Interviewer: The target is periplasmic divalent cation tolerance protein cutA: MTSTAPIEGGVVVVYITTPRGKGKEIAQKLLEERLAACINITPVESGYWWQGKIENDQEDLLIVKTSMDKLPKLIEKVKEIHPYQVPEIVAVPVVACYAEYCRWVREETHQ

The starting antibody Fv, numbered sequentially along each chain, is: VH: QITLKESGPTLVKPTQTLTLTCTVSGFPLKGYHIHWIRQPPGKALEWLGVIYLGGLKYYNAAFMSRLTITKDNSKNQVVLTMNNMDPVDTATYYCARPEGRKLELAYWGQGTLVTVSS VL: DIQMTQSPSSLSASVGDRVTITCKASQDIYQLLAWYQQKPGKAPKLLIYDATKRHTGVPDRFSGSGYGTDFTFTISSLQPEDIATYFCQQQMSNVYTFGQGTKLEIK

Modelled complex:
Amino acid sequence: MTSTAPIEGGVVVVYITTPRGKGKEIAQKLLEERLAACINITPVESGYWWQGKIENDQEDLLIVKTSMDKLPKLIEKVKEIHPYQVPEIVAVPVVACYAEYCRWVREETHQ
Amino acid sequence: QITLKESGPTLVKPTQTLTLTCTVSGFPLKGYHIHWIRQPPGKALEWLGVIYLGGLKYYNAAFMSRLTITKDNSKNQVVLTMNNMDPVDTATYYCARPEGRKLELAYWGQGTLVTVSS
Amino acid sequence: DIQMTQSPSSLSASVGDRVTITCKASQDIYQLLAWYQQKPGKAPKLLIYDATKRHTGVPDRFSGSGYGTDFTFTISSLQPEDIATYFCQQQMSNVYTFGQGTKLEIK
């Protein structure tokens, strides 16, 4: 058995990519506004279609943990401050969570 | 066809305020960041500032105290305002736009020469 | 702000020569560097993005290399139409600093 239970209001993980080296500034702004409780930042190699060809790039991946109800404001803030005009912002719901961790996520995003 | 065009006065007197308009077409202004760059005759390019699609602005510190960039998405216009013009501000002024998922400036206006003299 | 030091400030070369221009950043900018070409009386034209990638329609003789602080732009075989001033630009900071330019002339 796991002690995890469905979370009212939900917690989401949001994937955001930035140019390599620009992830920390964006993460700091999201945390300061309580739009996220925790953000992991990792360098990633990206491959994508660009102007009819597959292009490769180096980027930062932000793995954002926040409350579902903060998601609209999070998306708007990222659009406001992101150096790309069409940034990757992809949210996935958390289907199971260690209860104390997700409680902490909800608490930190509702201060 | 993506185009940007700078317009405004070509002659300004010292101490006056310069207002330049960048009119864009072929893309929705609300979806793109717009940069301003200038170039004094025979000299290097000087980056002035950027207005992000959502209105966030960054300015070159050398011009920050007298520079304002604003926009009107319904008119597809970005406006550069520079106070207290001086003869050293004589330059060709450009607006420019990156590609949608890129930072580099792929699209430039033709530029407008602004002369500051008595 | 991040300062870009571009070398040389001017250069004369013959048609067919290999031409090399360098830019040095005052701090790590990763791959976030572009190269522009500017012909007299014209707006700058993007040639190289992300330090190494050619913009669409740019001839193969133009190339870029580098990562971090030291960047190189190369014309493998100079053509008469390549007379121009070349600028690098860093895109790491929110203030997108240009190098001072390299004026290229044909002997």

Designer: All structures and binding effects here are computed predictions, not measurements.

Interviewer: Heavy-chain H:L53 packs against the target's Q85. Is H:L53K affinity-enhancing, affinity-reducing or neutral?

Designer: Neutral, as predicted. Lysine hydrogen-bonds to the Q85 backbone, apparently an even trade for the packing. The start remains the running best.

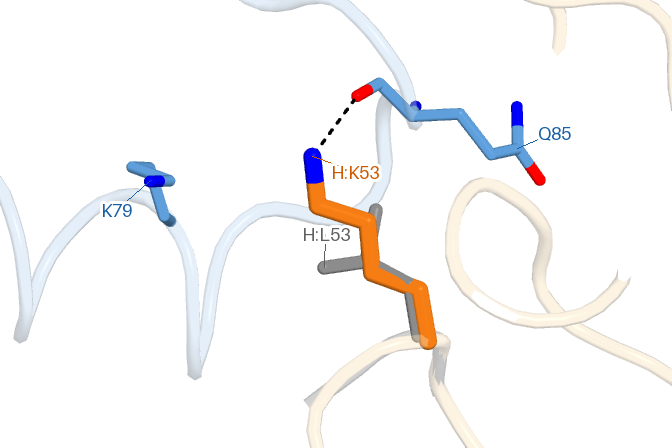
H:L53K beside K79 and Q85, with the old side chain gray, the new one orange and target residues, unprefixed throughout, blue. The close-ups each come from a single predicted structure, whose polar contacts are dashed; the description keeps to bonds found in a majority of the models.

Interviewer: Characterise H:L103Y + L:Y30H + L:K53S + L:Y96Q. H:L103 touches P19, K22, P83 and Y84. In the light chain, L:Y30 covers R20 and G21, L:K53 salt-bridges E55 and bonds to the N56 backbone, and L:Y96 grazes K22.

Designer: Unfavourable: predicted binding suffers. H:Y103 keeps only P19 and Y84, L:H30 preserves its packing, L:S53 hardly reaches E55, and L:Q96 has no stable partner. H:G100 also loses its backbone pairing with Q85 and V86. That or the missing salt bridge may be responsible.

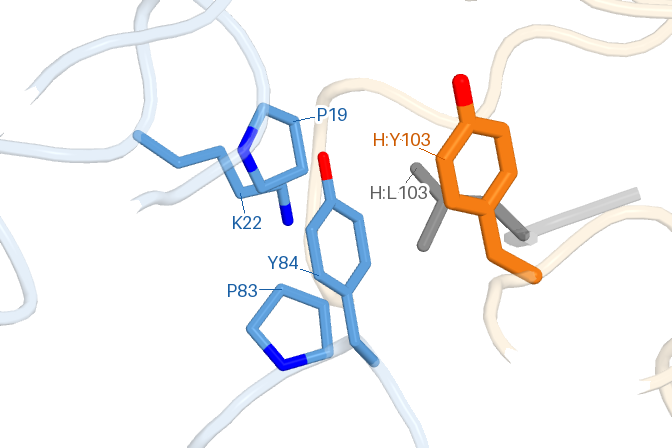
H:L103Y with target P19, K22, P83 and Y84.

Interviewer: L:Q31 hydrogen-bonds to the Q58 backbone. Good or bad for binding: L:Q31H?

Designer: Good, by prediction, and it becomes the running best. Histidine hydrogen-bonds to D57 and rests against Q58. Its ring probably suits this acidic strand by offering both a donor and a flat packing surface.

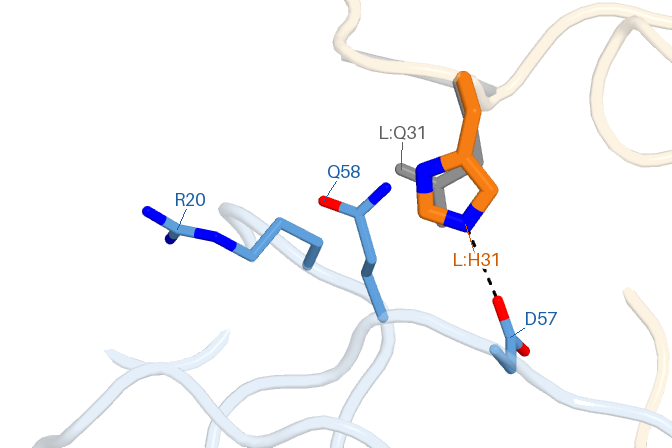
L:Q31H with target R20, D57 and Q58.

Interviewer: H:L53 still touches Q85. How would you classify H:L53K on this background?

Designer: Neutral for predicted affinity, so it is not kept. Lysine lies against K79 and Q85 and bonds to the Q85 backbone. The cost of restraining a flexible, charged side chain may offset those contacts.

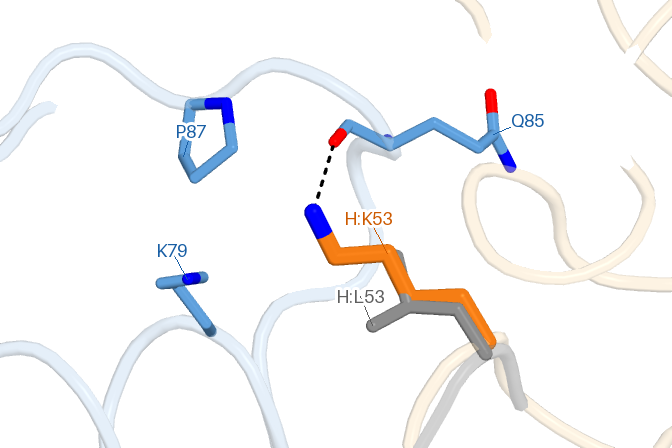
H:L53K with target K79, Q85 and P87.

Interviewer: H:L56 sits on I81, while L:K53 engages E55 and the N56 backbone. What is the effect of H:L56Y + L:K53A?

Designer: Unfavourable: modelled binding weakens. Tyrosine bonds to K29 and packs against E80 and I81, but alanine makes no lasting contact. Losing the lysine's charge pairing and backbone bond plausibly outweighs any gain, though neither substitution is isolated.

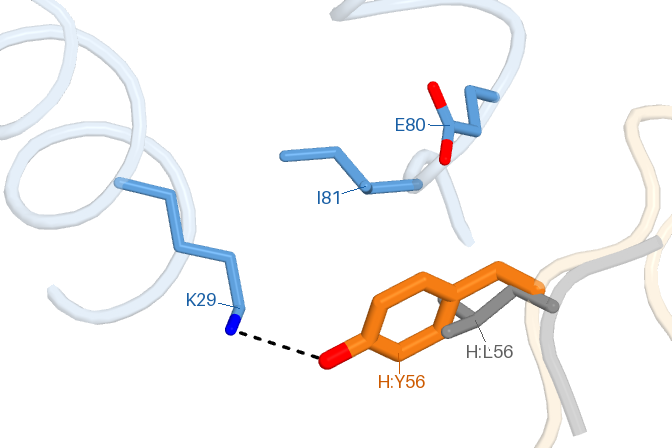
H:L56Y with target K29, E80 and I81.

Interviewer: H:G100 pairs backbone to backbone with Q85 and V86, and L:H55 has no steady partner. Good or bad: H:G100A + L:H55N?

Designer: Good for predicted binding, and both enter the running best. Alanine preserves the pairing and adds packing against V86, while L:N55 stays out of contact. The methyl group may fill a small space and steady the loop, but an indirect contribution from L:N55 is possible.

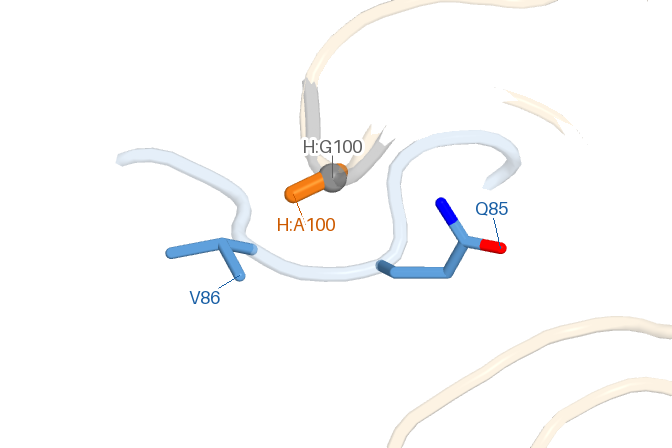
H:G100A with target Q85 and V86.

Interviewer: H:Y32 leans on Q85. Classify H:Y32N.

Designer: Predicted neutral, leaving the running best unchanged. Asparagine still touches Q85 and adds a hydrogen bond to it, but the H:E99 backbone loses its own bond to Q85. The changes may cancel.

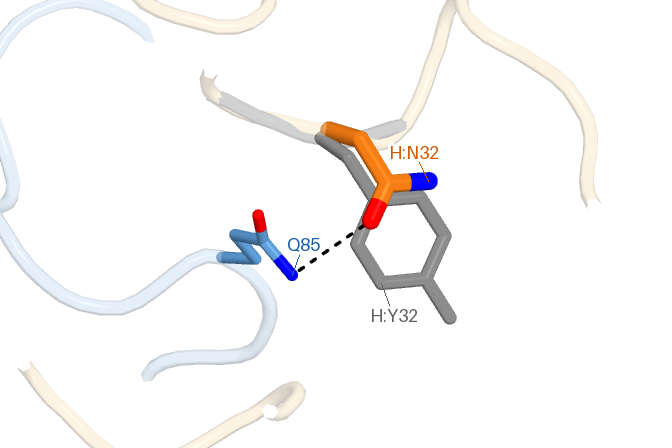
H:Y32N with target Q85.

Interviewer: H:Y52 covers I81, H82 and P83. H:R101 now salt-bridges E59, packs against Y84 and V86, and bonds to the V86 backbone. Characterise H:Y52K + H:R101I.

Designer: Unfavourable: computed binding suffers. H:K52 bonds to the I81 and H82 backbones, and H:I101 touches Y48, W50 and V86. These contacts probably fail to replace the aromatic packing and the salt bridge.

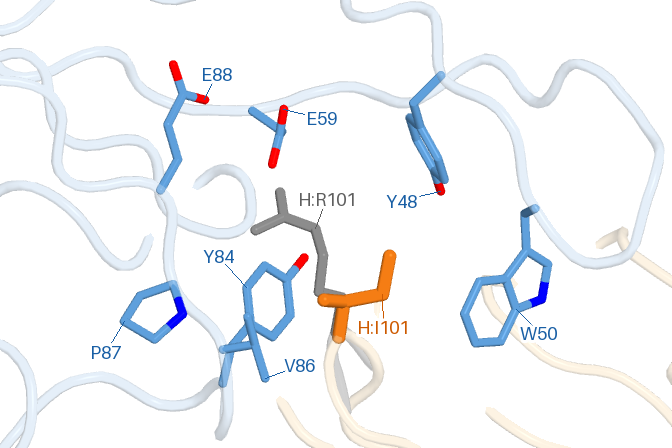
H:R101I with target Y48, W50, E59, Y84 and V86.

Interviewer: H:G54 makes no consistent contact. Is H:G54L good or bad for binding?

Designer: Neither, in the prediction, so glycine stays. Leucine reaches the helix at E76, K79 and E80, and L:K53 gains a salt bridge to D57. However, H:H33 loses its bond to the H82 backbone, which may balance the gains.

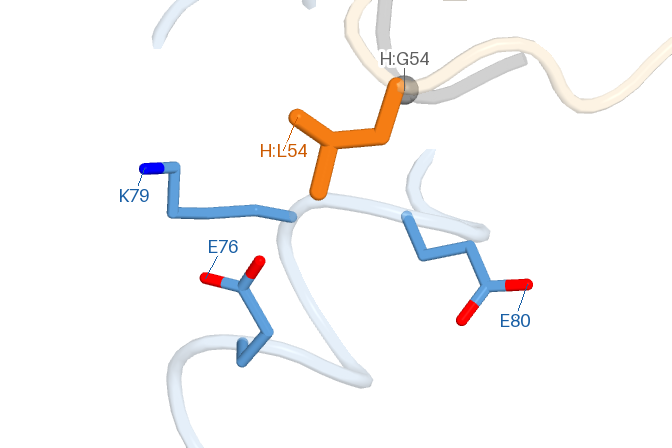
H:G54L with target E76, K79 and E80.

Interviewer: H:R101 holds E59, Y84 and V86, while H:K102 bonds to Y48, lies on W50 and salt-bridges E55. Classify H:R101N + H:K102Y.

Designer: Predicted to be affinity-reducing. Asparagine retains only V86 packing, and tyrosine keeps Y48 and W50 but not E55. With the salt bridges gone, the likely lesson is that these acidic strands favour positive charge on CDR-H3.

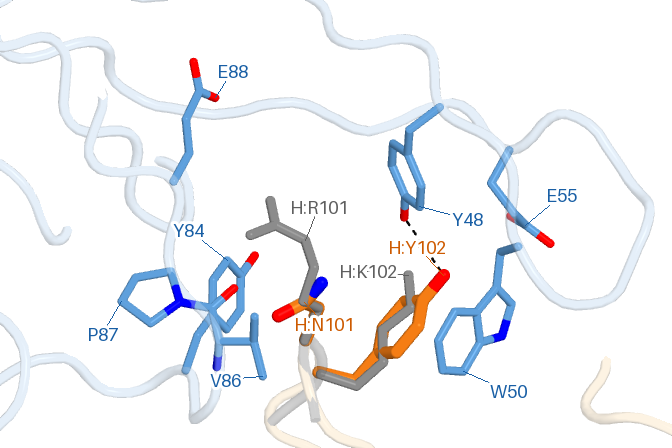
H:R101N + H:K102Y with target Y48, W50, E55, Y84 and V86.

Interviewer: H:Y32 and H:L53 both touch Q85, whereas H:G54 and H:A106 lack steady contacts. Characterise H:Y32N + H:L53K + H:G54L + H:A106P.

Designer: Favourable: predicted binding improves, and all four join the running best. H:N32 hydrogen-bonds to Q85, H:K53 bonds to its backbone and touches K79, and H:L54 rests on K79 and E80. H:P106 stays off the target. The first three were each neutral alone, so small gains may accumulate, or proline may shape CDR-H3. This design cannot separate those explanations.

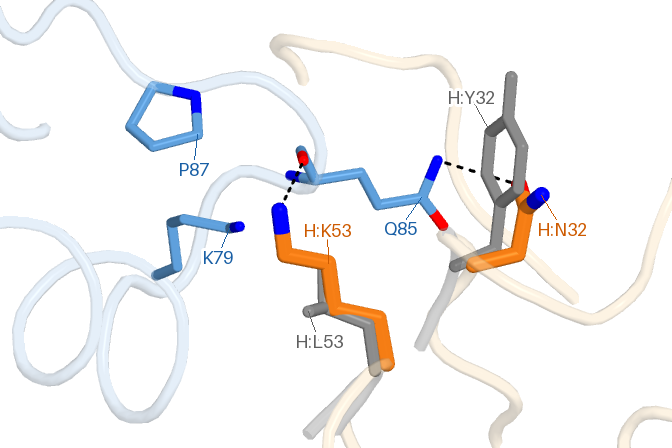
H:L53K + H:Y32N with target K79, Q85 and P87.

Interviewer: H:N32 bonds to Q85, H:Y52 spans I81 to P83, H:L56 touches I81, and L:D50 sits near the similarly charged E55 and D57. Good or bad: H:N32S + H:Y52N + H:L56Y + L:D50K?

Designer: Bad for predicted binding. L:K50 does form a salt bridge with D57, but H:S32 scarcely reaches Q85, H:N52 bonds to the E80 backbone instead of packing, and H:Y56 shifts to E80. The bonds from H:H33 to H82 and from H:Y58 to K29 also disappear. Heavy-chain losses could be masking a useful charge reversal.

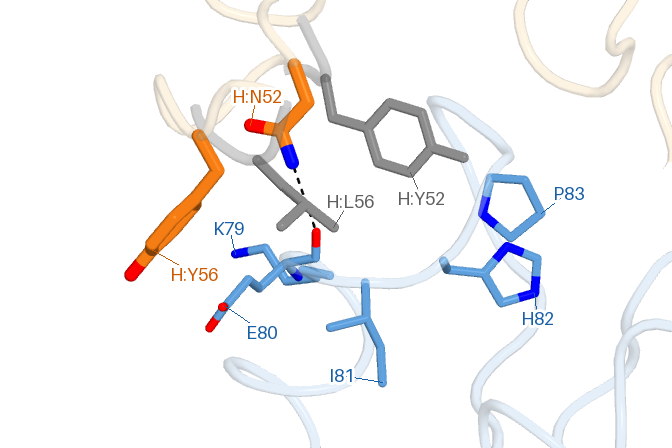
H:Y52N + H:L56Y with target residues K79 through P83.

Interviewer: H:R101 engages E59, Y84 and V86, and H:L103 touches P19, P83 and Y84. L:Y30 covers R20 and G21, and L:L32 meets P19. Classify H:R101I + H:L103W + L:Y30S + L:L32Y.

Designer: Strongly affinity-reducing, by prediction. The antibody has no reliable placement on the target, so there are no new contacts to interpret. Crowding by larger rings near P19 and loss of the arginine's charge are only possible explanations.

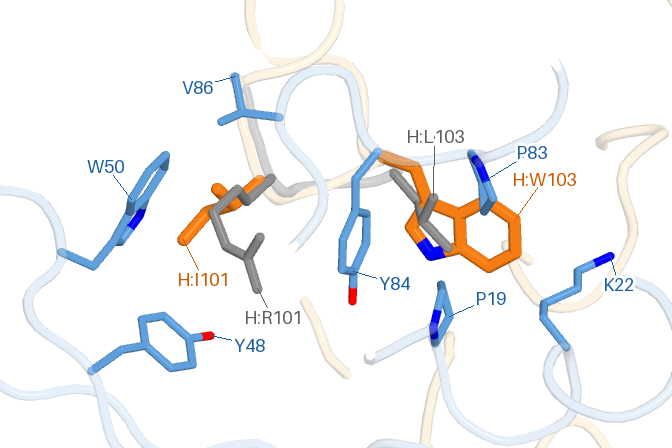
H:R101I + H:L103W with target P19, W50, P83, Y84 and V86.

Interviewer: H:Y52 covers I81 to P83, H:Y58 bonds to K29, L:H31 engages D57 and Q58, and L:S93 brushes K22. Characterise H:Y52F + H:Y58N + L:H31S + L:S93W.

Designer: Very unfavourable: predicted binding falls sharply. Phenylalanine keeps I81 and P83 but loses H82, H:N58 and L:S31 drop out of contact, and L:W93 still only skims K22. The shorter side chains probably cannot span the gaps to K29 and D57, though no single substitution can be blamed.

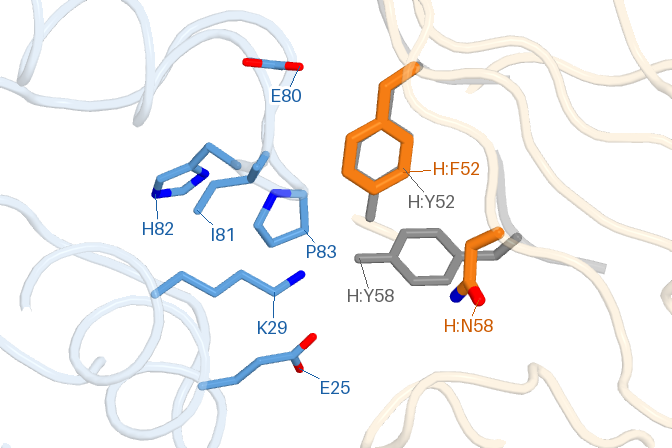
H:Y52F + H:Y58N with target E25, K29, I81, H82 and P83.

Interviewer: With H:Y52 on I81 to P83, and H:R101 on E59, Y84 and V86, is H:Y52L + H:R101L good or bad?

Designer: Bad for modelled binding. H:L52 reaches only I81, H:L101 touches W50 and V86 without the salt bridge, and H:H33 loses its H82 bond. Hydrophobicity alone seems a poor replacement for the ring's breadth and the arginine's polar tip.

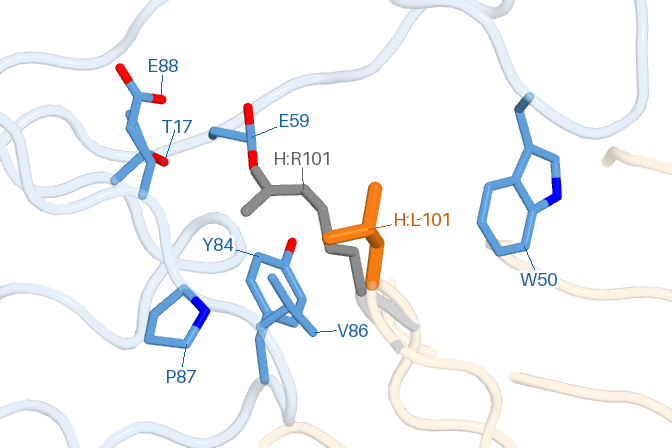
H:R101L with target W50, E59, Y84 and V86.

Interviewer: H:H33 hydrogen-bonds to the H82 and P83 backbones, and meets Q85 through packing and its own backbone. Classify H:H33M.

Designer: Affinity-reducing, in the prediction. Methionine keeps the Q85 contacts but loses the bonds to H82 and P83, while H:K53 moves from the Q85 backbone to those of K79, H82 and Y84. As a lone substitution, it suggests fairly directly that the histidine's polar ring matters.

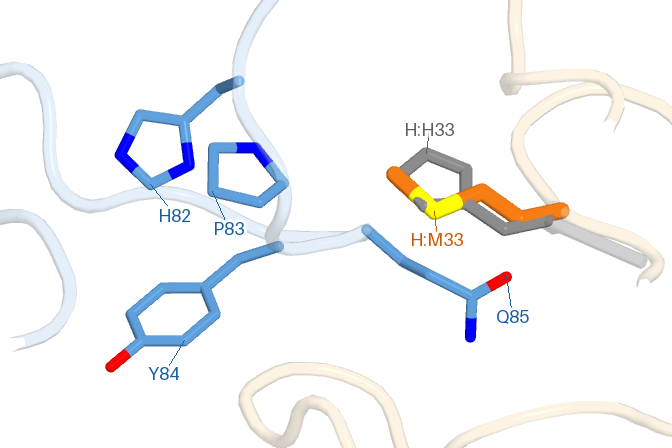
H:H33M with target H82, P83, Y84 and Q85.

Interviewer: H:G31 grazes Q85, H:H33 holds H82, P83 and Q85, H:A100 pairs with Q85 and V86, and H:L103 touches P19, P83 and Y84. Characterise H:G31D + H:H33L + H:A100L + H:L103I.

Designer: Unfavourable: expected binding suffers. H:D31, H:L100 and H:I103 keep their predecessors' contacts. H:L33 packs against P83 and Q85 but loses the bonds to the H82 and P83 backbones, and H:K53 shifts again. The resemblance to H:H33M points to the missing histidine, without clearing the other substitutions.

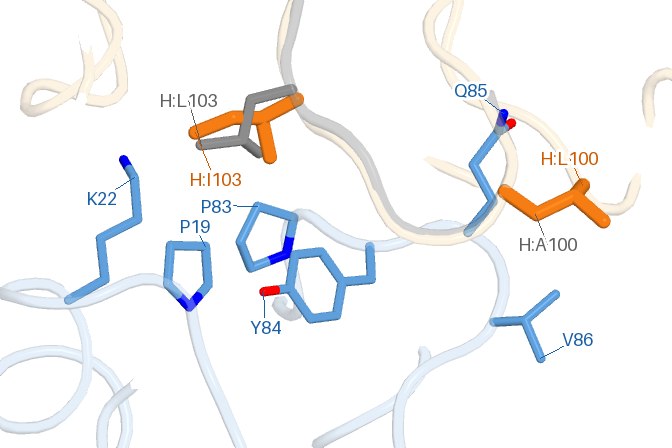
H:L103I + H:A100L with target P19, P83, Y84, Q85 and V86.

Interviewer: Which design is best overall?

Designer: The one carrying H:Y32N + H:L53K + H:G54L + H:G100A + H:A106P + L:Q31H + L:H55N. It is predicted to bind far better than the start, with a confidently modelled interface.

Its sequence is: VH: QITLKESGPTLVKPTQTLTLTCTVSGFPLKGNHIHWIRQPPGKALEWLGVIYKLGLKYYNAAFMSRLTITKDNSKNQVVLTMNNMDPVDTATYYCARPEARKLELPYWGQGTLVTVSS VL: DIQMTQSPSSLSASVGDRVTITCKASQDIYHLLAWYQQKPGKAPKLLIYDATKRNTGVPDRFSGSGYGTDFTFTISSLQPEDIATYFCQQQMSNVYTFGQGTKLEIK

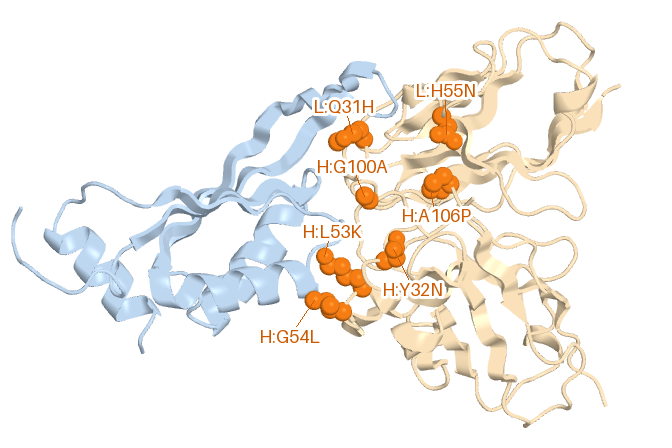
The final complex, with the target pale blue, the binder pale orange and side chains that differ from the start as orange spheres.

Interviewer: What does this target want from a binder?

Designer: The predictions favour a close hold on the target's I81 to V86 stretch. That means histidine at H:33 for backbone hydrogen bonds, tyrosine at H:52 for broad packing, alanine at H:100 pairing with Q85 and V86, and leucine at H:103 against P19, P83 and Y84. H:N32, H:K53 and H:L54 are favoured as a group with H:P106.

Along the acidic strands, they favour positive charges and hydrogen-bond donors: H:R101 for E59, H:K102 and L:K53 for E55, and L:H31 for D57. On the helix at K29, H:Y58 supplies a long polar reach.

They disfavour removing those charges, making H:33 nonpolar, shortening side chains that bridge to the target, and probably adding bulky rings near P19. The preferences at H:33 and L:31 rest on single substitutions, while the rest are inferred from combinations and are less certain.